The target is a bacterial SnoaL-like domain-containing protein: MQGDPVVSDSLADLADKQAITELIHAYCRAVDRLDVPLGRSIWHEDGYADYGAGYYQGPGRDVIDRICQDHLGLVSHSHLVSNILIRLDGEDAGSEAYVNASLRLMREGAHHQIGVRARYCDRWQKRGDRWGLLHRVVVFDHQEIREVRPMPGHGLPAARDRSDPSYRVLAGGRPEHNEMETR

The starting design is an 86-residue minibinder: GVDEVIKEVMQEVKDIVNDPDATNQDRIDVYRAQIAQAKDYYDKNPDLAADDREQLEYLIKMIQSRLKDQIETGETPYGPGMKIGI

In silico complex, binder last:
């Protein structure tokens, strides 16, 4: 509804917006953990991803495979989203999210971070009880490359697999610290 | 367990990609070796949980795709002119 004030949202509308917001976050998590099944599950099977003709235009689920493949050799990566705006229209929705992707690699013997500023411009559709990503356009703004230093000292290193403590915490368990857990 | 195998495979791939002295053949050899290691564990552990089996399947596919690109281009995905999605 064009022109509706934000404060007029029903509880059902707020729940739908929260569900879409969590799917946007789950996408970022999927790439950061190289969790291809999670990333593919966010897309409807007929979804379409437009990351520009120079990178990827095609089936939405398959962009997950391509991005995770391209991330495989990075030292670390994280995708932060903010300024999420969602407009509902029944079983359809649109969203805009600002994304800052931090990708770390080695160059000339030193850690370098590539920072990518972009926006996810998304269309969503609810089918049954589940929202899914139907169309994404990524709008790229700029990137930066800078030398960085990894965290020193002891600590649980981030994992790009299901041993990451986030999997346990989100399933209701306590996160592990400095101790190995065999699954 | 499965976590250790995945971590080892991922670490070996990350190390060879980021090794400034690695040749194209060095990278190809490591990718082939890590595919073989992951497949061996997969085949020898048919009773893994479904999520763990699926994770291994996608890891193998990712490395196979990286191997194909390495053979075809001779380059890592992070060189000049390479684009990376988000």
């Amino acid at each position: 509804m064009q022109g509706d004030p934000v404060v007029s949202d029903s509880l059902a509308d707020l729940a739908d917006k929260q569900a879409i917001t969590e799917l946007i976050h789950a996408y970022c998590r999927a790439v950061d953990r190289l969790d291809v099944p999670l990333g593919r599950s966010i897309w409807h099977e007929d979804g379409y991803a437009d990351y520009g003709a120079g990178y990827y235009q095609g089936p939405g689920r398959d962009v997950i495979d391509r991005i995770c493949q391209d991330h495989l050799g990075l030292v670390s990566h994280s995708h932060l989203v903010s300024n999420i705006l969602i407009r509902l229209d029944g079983e359809d929705a649109g969203s805009e999210a600002y994304v800052n992707a931090s990708l770390r690699l080695m160059r000339e013997g030193a850690h370098h971070q590539i920072g990518v500023r972009a926006r996810y411009c998304d269309r969503w559709q609810k089918r049954g009880d589940r929202w899914g990503l139907l169309h994404r356009v990524v709008v790229f703004d700029h990137q930066e490359i800078r030398e960085v230093r990894p965290m020193p000292g002891h600590g649980l290193p981030a994992a790009r697999d299901r041993s990451d403590p986030s999997y346990r915490v989100l399933a209701g368990g306590r996160p592990e610290h400095n101790e190995m857990e065999t699954r | 367990g499965v976590d250790e195998v995945i971590k080892e495979v991922m670490q070996e791939v990350k190390d060879i990609v980021n090794d400034p002295d690695a040749t194209n053949q060095d990278r190809i050899d490591v990718y082939r070796a890590q595919i073989a290691q992951a497949k061996d564990y997969y085949d020898k552990n048919p009773d893994l949980a479904a999520d763990d089996r699926e994770q291994l399947e996608y890891l193998i596919k990712m490395i196979q795709s990286r191997l194909k690109d390495q053979i075809e281009t001779g380059e890592t995905p992070y060189g000049p002119g390479m684009k990376i999605g988000i």

The binder's first and third helices lie across a target surface that includes Leu34 to Arg40, Cys68 to Val75, and the Arg160 to Ser163 loop. The binder's tail reaches into a pocket lined by the target's Tyr27, Tyr51, Tyr120 and Phe140. All structures and binding outcomes here are computed, and none has been measured. Each step edits the template, meaning the best design so far.

## Step 1: Lys14

Is the Lys14 to Met variant predicted to bind better than the template? No, they perform alike. On the first helix, lysine rests against the target's Leu74 and Val75; methionine keeps both and adds Gly73. A long, flexible chain seems to serve here with or without a charge. Lys14 stays.

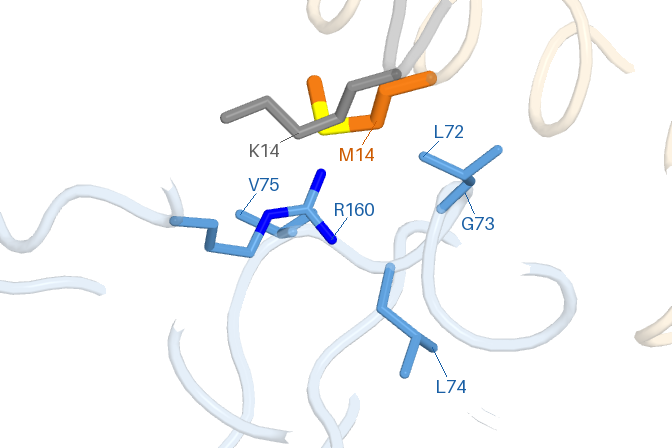
Lys14 to Met, with the old side chain in gray, the new in orange, and the target's Leu72 to Val75 and Arg160 in blue. Each close-up shows one of several predicted models, with close polar atoms joined by dashes; some don't hold up in repeat predictions, and the text doesn't count them.

## Step 2: Tyr58

Suppose we change Tyr58 to Arg. Is binding predicted to drop? Yes, steeply. This tyrosine on the third helix covers the target's Val36, Pro37 and Arg40. The variant cannot be placed reliably on the target, so we can only infer a cause: arginine removes an aromatic ring and would bring positive charge near Arg40.

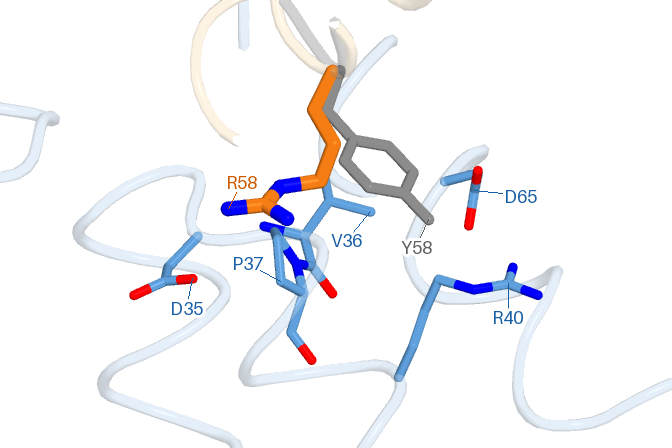
Tyr58 to Arg, with the variant laid onto the earlier pose beside the target's Val36, Pro37 and Arg40.

## Step 3: Tyr58 again

Is Tyr58 to Trp predicted to strengthen or weaken binding? To strengthen it. Tryptophan keeps the target's Val36, exchanges Pro37 and Arg40 for Leu34, Asp65 and Cys68, and hydrogen-bonds to the Asp65 backbone. Its broad ring and NH group probably suit a hydrophobic patch with a backbone carbonyl at its edge. The gain comes even though the binder's Lys7 loses its salt bridge to the target's Asp161. Trp58 joins the template.

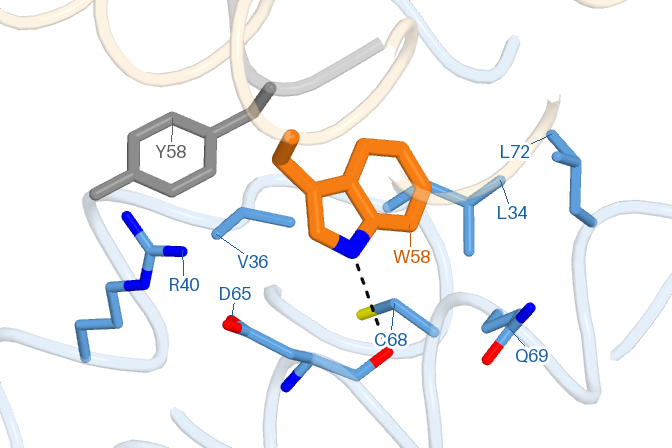
Tyr58 to Trp, among the target's Leu34, Val36, Asp65 and Cys68.

## Step 4: Lys7

Is it true that Lys7 to Arg changes predicted binding very little? It is. Lysine, on the first helix, now only touches the target's Asp161, whereas arginine forms a salt bridge with it and a hydrogen bond to Ser163. Such polar pairings compete with water, which may explain why they add so little. We keep Lys7.

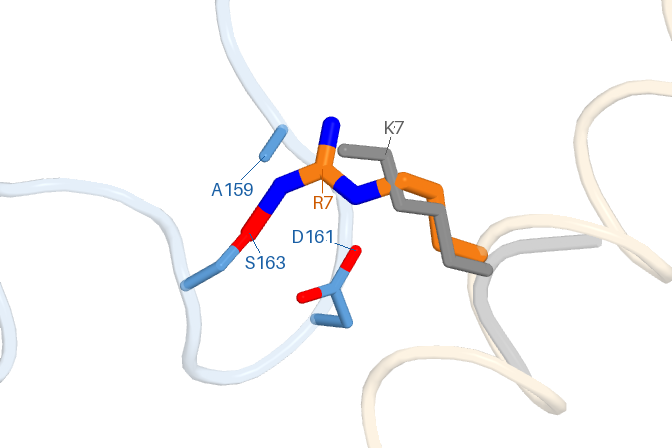
Lys7 to Arg, near the target's Asp161 and Ser163.

## Step 5: Asn18 and Ile86

In which direction do Asn18 to His and Ile86 to Ser together push predicted binding? Downward. On the first helix, histidine preserves asparagine's hydrogen bonds to the backbone of the target's Gly73 and Met106. At the tail's tip, serine gains hydrogen bonds but gives up isoleucine's hydrophobic contacts with the target's Ala101, Val116, Tyr120 and Phe140. An underfilled pocket is a plausible cause, though neither edit is tested alone. Neither is kept.

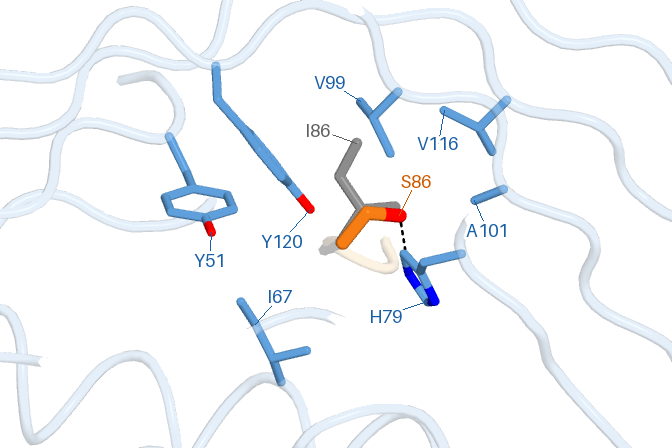
Ile86 to Ser, with the target's His79, Ala101, Val116 and Tyr120.

## Step 6: Pro20

Does Pro20 to Thr outperform the template in predicted binding? No, the two are comparable. This loop proline only grazes the target's Gly109, while threonine also meets Met106 and Arg107. The wider contact brings no evident benefit, and Pro20 remains.

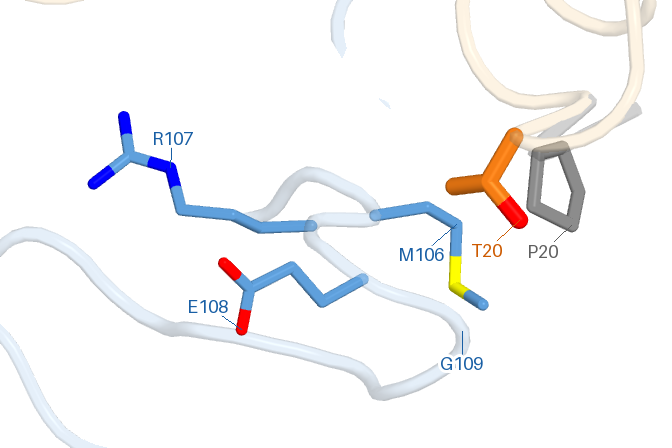
Pro20 to Thr, alongside the target's Met106 to Gly109.

## Step 7: Gly85

Assume we change Gly85 to Tyr. Is binding expected to fall? Yes, it is. The backbone of this tail glycine hydrogen-bonds to the target's Tyr55 and Asp70. Tyrosine reaches the target's Tyr55, Tyr56 and Arg66 and bonds to the Tyr55 backbone, but the Asp70 bond goes, as does the bond from the binder's Lys83 to the target's Gly54. The tail may need glycine's small size and flexibility to settle in.

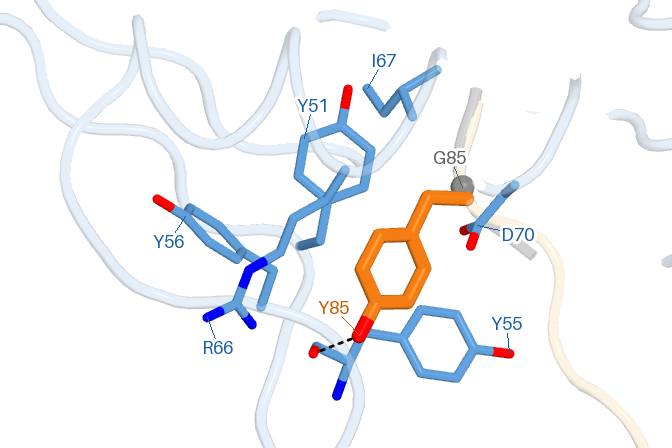
Gly85 to Tyr, near the target's Tyr55, Tyr56, Arg66 and Asp70.

## Step 8: Ile84

Does Ile84 to Arg strengthen or weaken modelled binding? It weakens it. Isoleucine leans on the target's Leu103; arginine leaves that contact and bonds to the backbone of the target's Gly54. Next door, the binder's Gly85 loses its hydrogen bonds. A long, charged side chain at this hydrophobic spot appears to unsettle the tail.

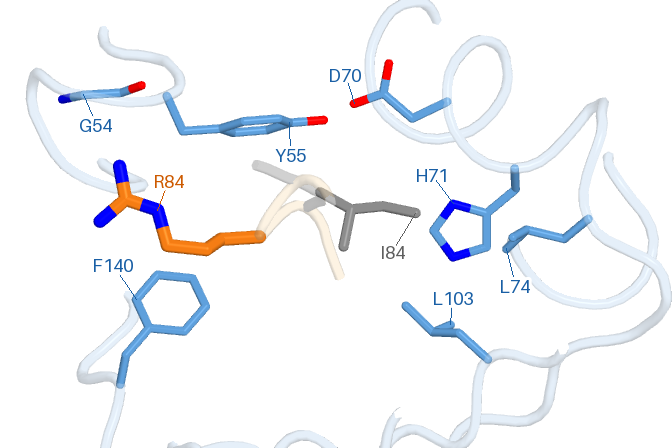
Ile84 to Arg, with the target's Gly54, Tyr55, Asp70 and Leu103.

## Step 9: Tyr78

True or false: Tyr78 to Asp makes little difference to predicted binding? False; it deteriorates. This loop tyrosine lies against the target's Gly73, Leu74 and Leu105, and hydrogen-bonds to the backbone of Asp70, Gly73 and Leu74. Aspartate makes no lasting contact with the target. It is probably too short to reach, and its charge is a poor match for backbone carbonyls.

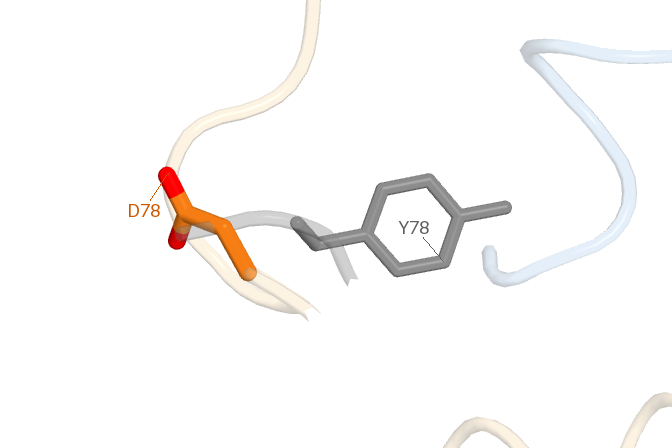
Tyr78 to Asp, with the old binder laid onto the new pose and no target residue close enough to draw.

## Step 10: Lys7 and Arg66

Which way do Lys7 to Arg and Arg66 to Tyr together move predicted binding? Upward. Arg7 again pairs with the target's Asp161 and Ser163. On the third helix, Tyr66 retains arginine's contact with the target's Leu72 and its bond to the Gln69 backbone, then adds a bond to the Gly73 backbone and lies against Gln69 and Gly73. Since Arg7 alone changes little, the tyrosine is the likelier contributor, although the two could cooperate. Both enter the template.

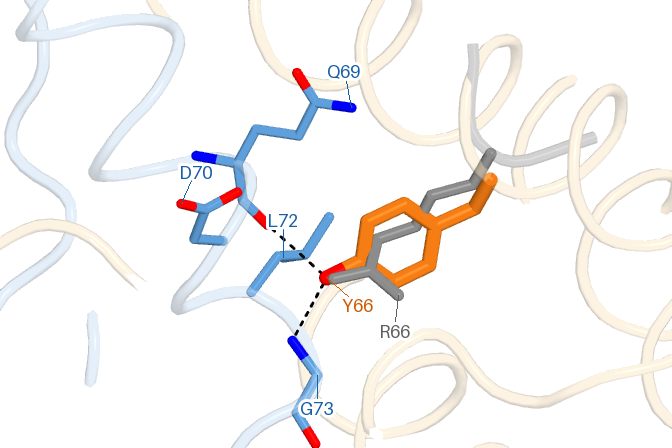
Arg66 to Tyr, beside the target's Gln69, Leu72 and Gly73.

## Step 11: Ala33 and Gln64

Is a variant with Ala33 to Glu and Gln64 to Glu expected to bind better than the template? No, about equally well. These positions, on the second and third helices, have no steady hold on the target before or after, so the new charges presumably have little to act on. Neither edit is carried forward.

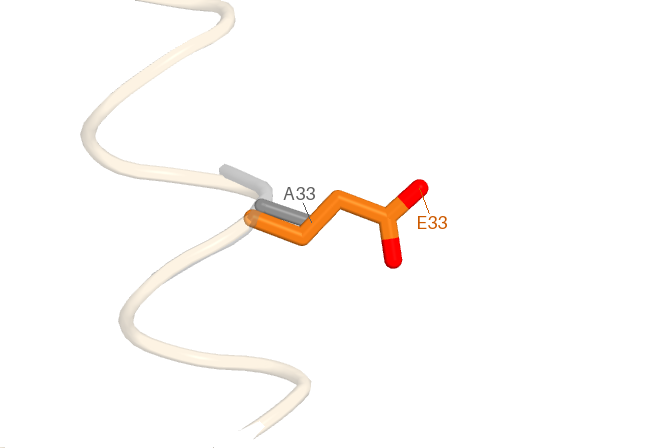
Ala33 to Glu, with no target residue near enough to show.

## Step 12: Asp51

Suppose we change Asp51 to Glu. Does predicted binding drop? No, it stays level. Both residues touch the target's Pro37 from the third helix, and the longer glutamate adds a salt bridge to Arg162. As at binder position 7, an extra charge pair with this target loop is not enough, and Asp51 stays.

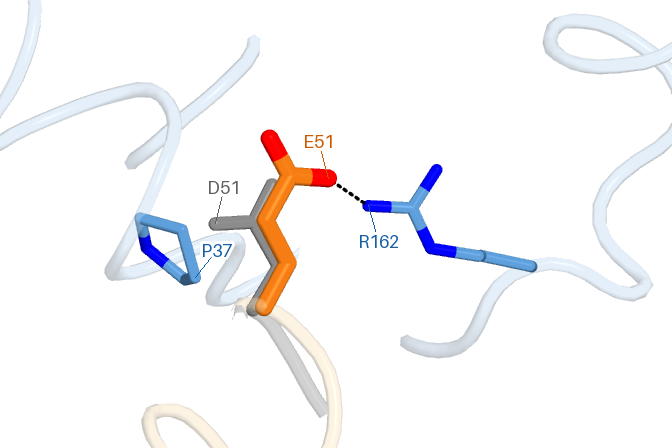
Asp51 to Glu, with the target's Pro37 and Arg162.

## Step 13: Lys14 again

Is Lys14 to His predicted to tighten or loosen binding? To loosen it. Lysine contacts the target's Leu74 and Val75 and, in this template, bonds to the Val75 backbone. Histidine touches only Gly73, and the binder's Arg7 also loses its polar links. Because methionine is tolerated in step 1, the trouble is more likely histidine's shorter, stiffer shape than the missing charge.

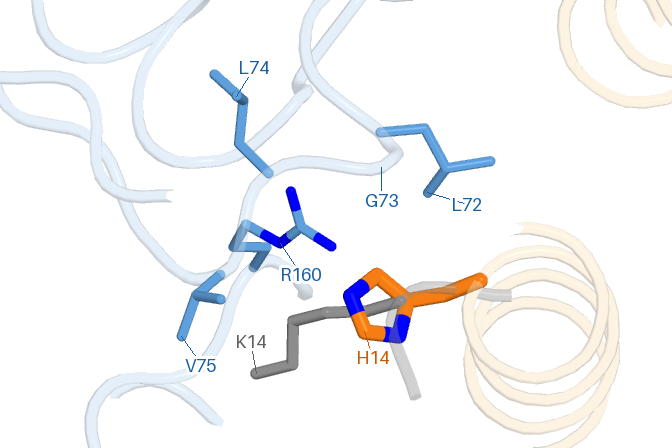
Lys14 to His, near the target's Gly73, Leu74 and Val75.

## Step 14: Met62

Is it true that Met62 to Gln leaves predicted binding much as it is? Yes. Methionine, on the third helix, rests on the target's Gln69. Glutamine, of similar length, does the same and adds a hydrogen bond, which may only repay the cost of shedding water. The template is unchanged.

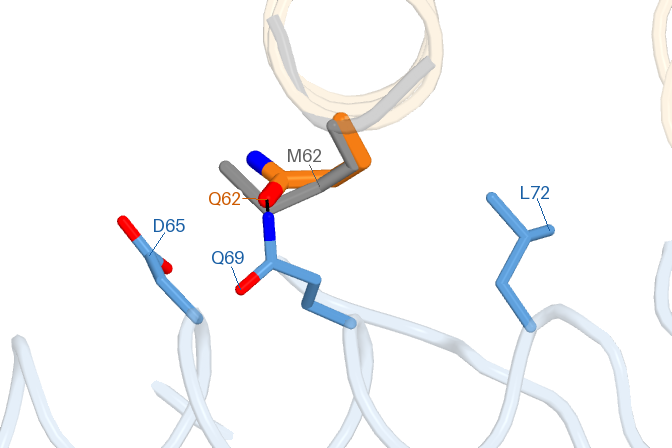
Met62 to Gln, facing the target's Asp65, Gln69 and Leu72.

## Step 15: Met62 again

In which direction does Met62 to Ala push computed binding? Upward. Alanine still touches the target's Gln69, and now the binder's Trp58 does too. In the tail, Ile84 gains the target's His71 and Leu74, while Gly85 loses its bond to the target's Asp70. With methionine and glutamine performing alike, size may be what matters: a small residue could let its neighbours seat more closely. Ala62 joins the template.

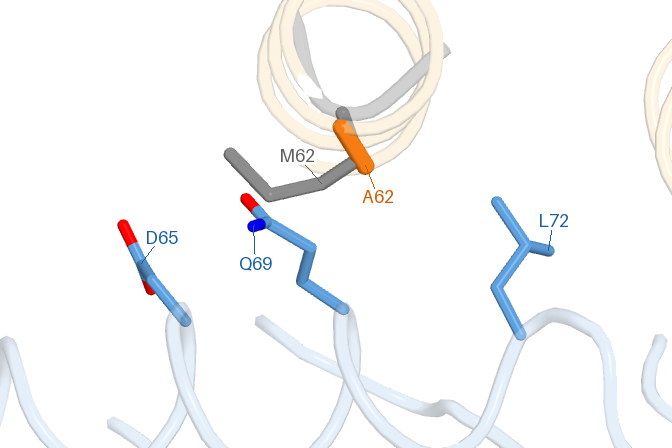
Met62 to Ala, facing the target's Asp65, Gln69 and Leu72.

## Step 16: Ile86

Does Ile86 to Trp beat the template in predicted binding? No, they perform alike. Tryptophan keeps the target's Val116 and Phe140, and trades side-chain contact with Ala101 and Tyr120 for Ala118 and Gln143. The tail gains backbone hydrogen bonds, but its Ile84 parts from the target's Asp70, His71 and Leu74. Gains and losses may cancel, and Ile86 remains.

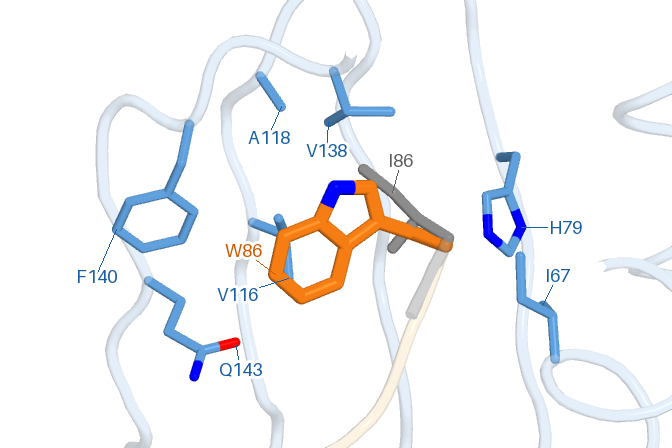
Ile86 to Trp, among the target's Val116, Ala118, Phe140 and Gln143.

## What the target wants

The best design overall carries Lys7 to Arg, Tyr58 to Trp, Met62 to Ala and Arg66 to Tyr, and is predicted to bind far better than the start: GVDEVIREVMQEVKDIVNDPDATNQDRIDVYRAQIAQAKDYYDKNPDLAADDREQLEWLIKAIQSYLKDQIETGETPYGPGMKIGI

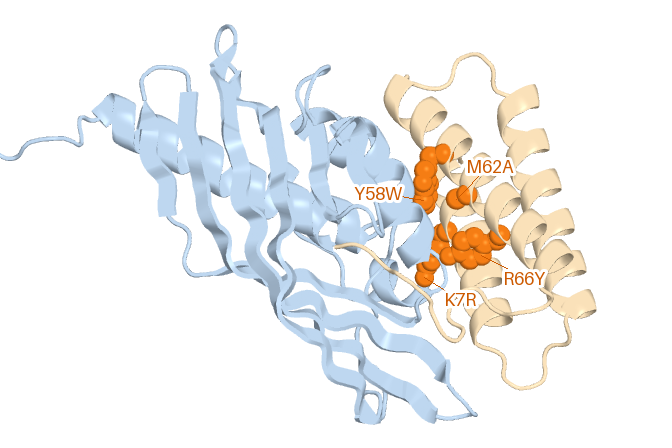
The final complex, with the target pale blue, the binder pale orange, and side chains that differ from the start as orange spheres.

On the binder's third helix, the predictions favor a small residue at 62 between aromatic residues that can hydrogen-bond to the target's backbone: Trp58 and, tested only alongside Arg7, Tyr66. On the first helix, they favor a long, flexible chain at 14. In the tail, they favor tyrosine at 78, a hydrophobic residue at 84, glycine at 85, and a substantial hydrophobic side chain at 86, where isoleucine and tryptophan do about equally well.

They disfavor arginine at binder positions 58 and 84, aspartate at 78, histidine at 14, bulk at 85, and possibly a small polar residue at 86. Extra salt bridges to the target's Asp161 or Arg162 offer little predicted gain on their own; this target appears to respond more to close fit and to hydrogen bonds with its backbone.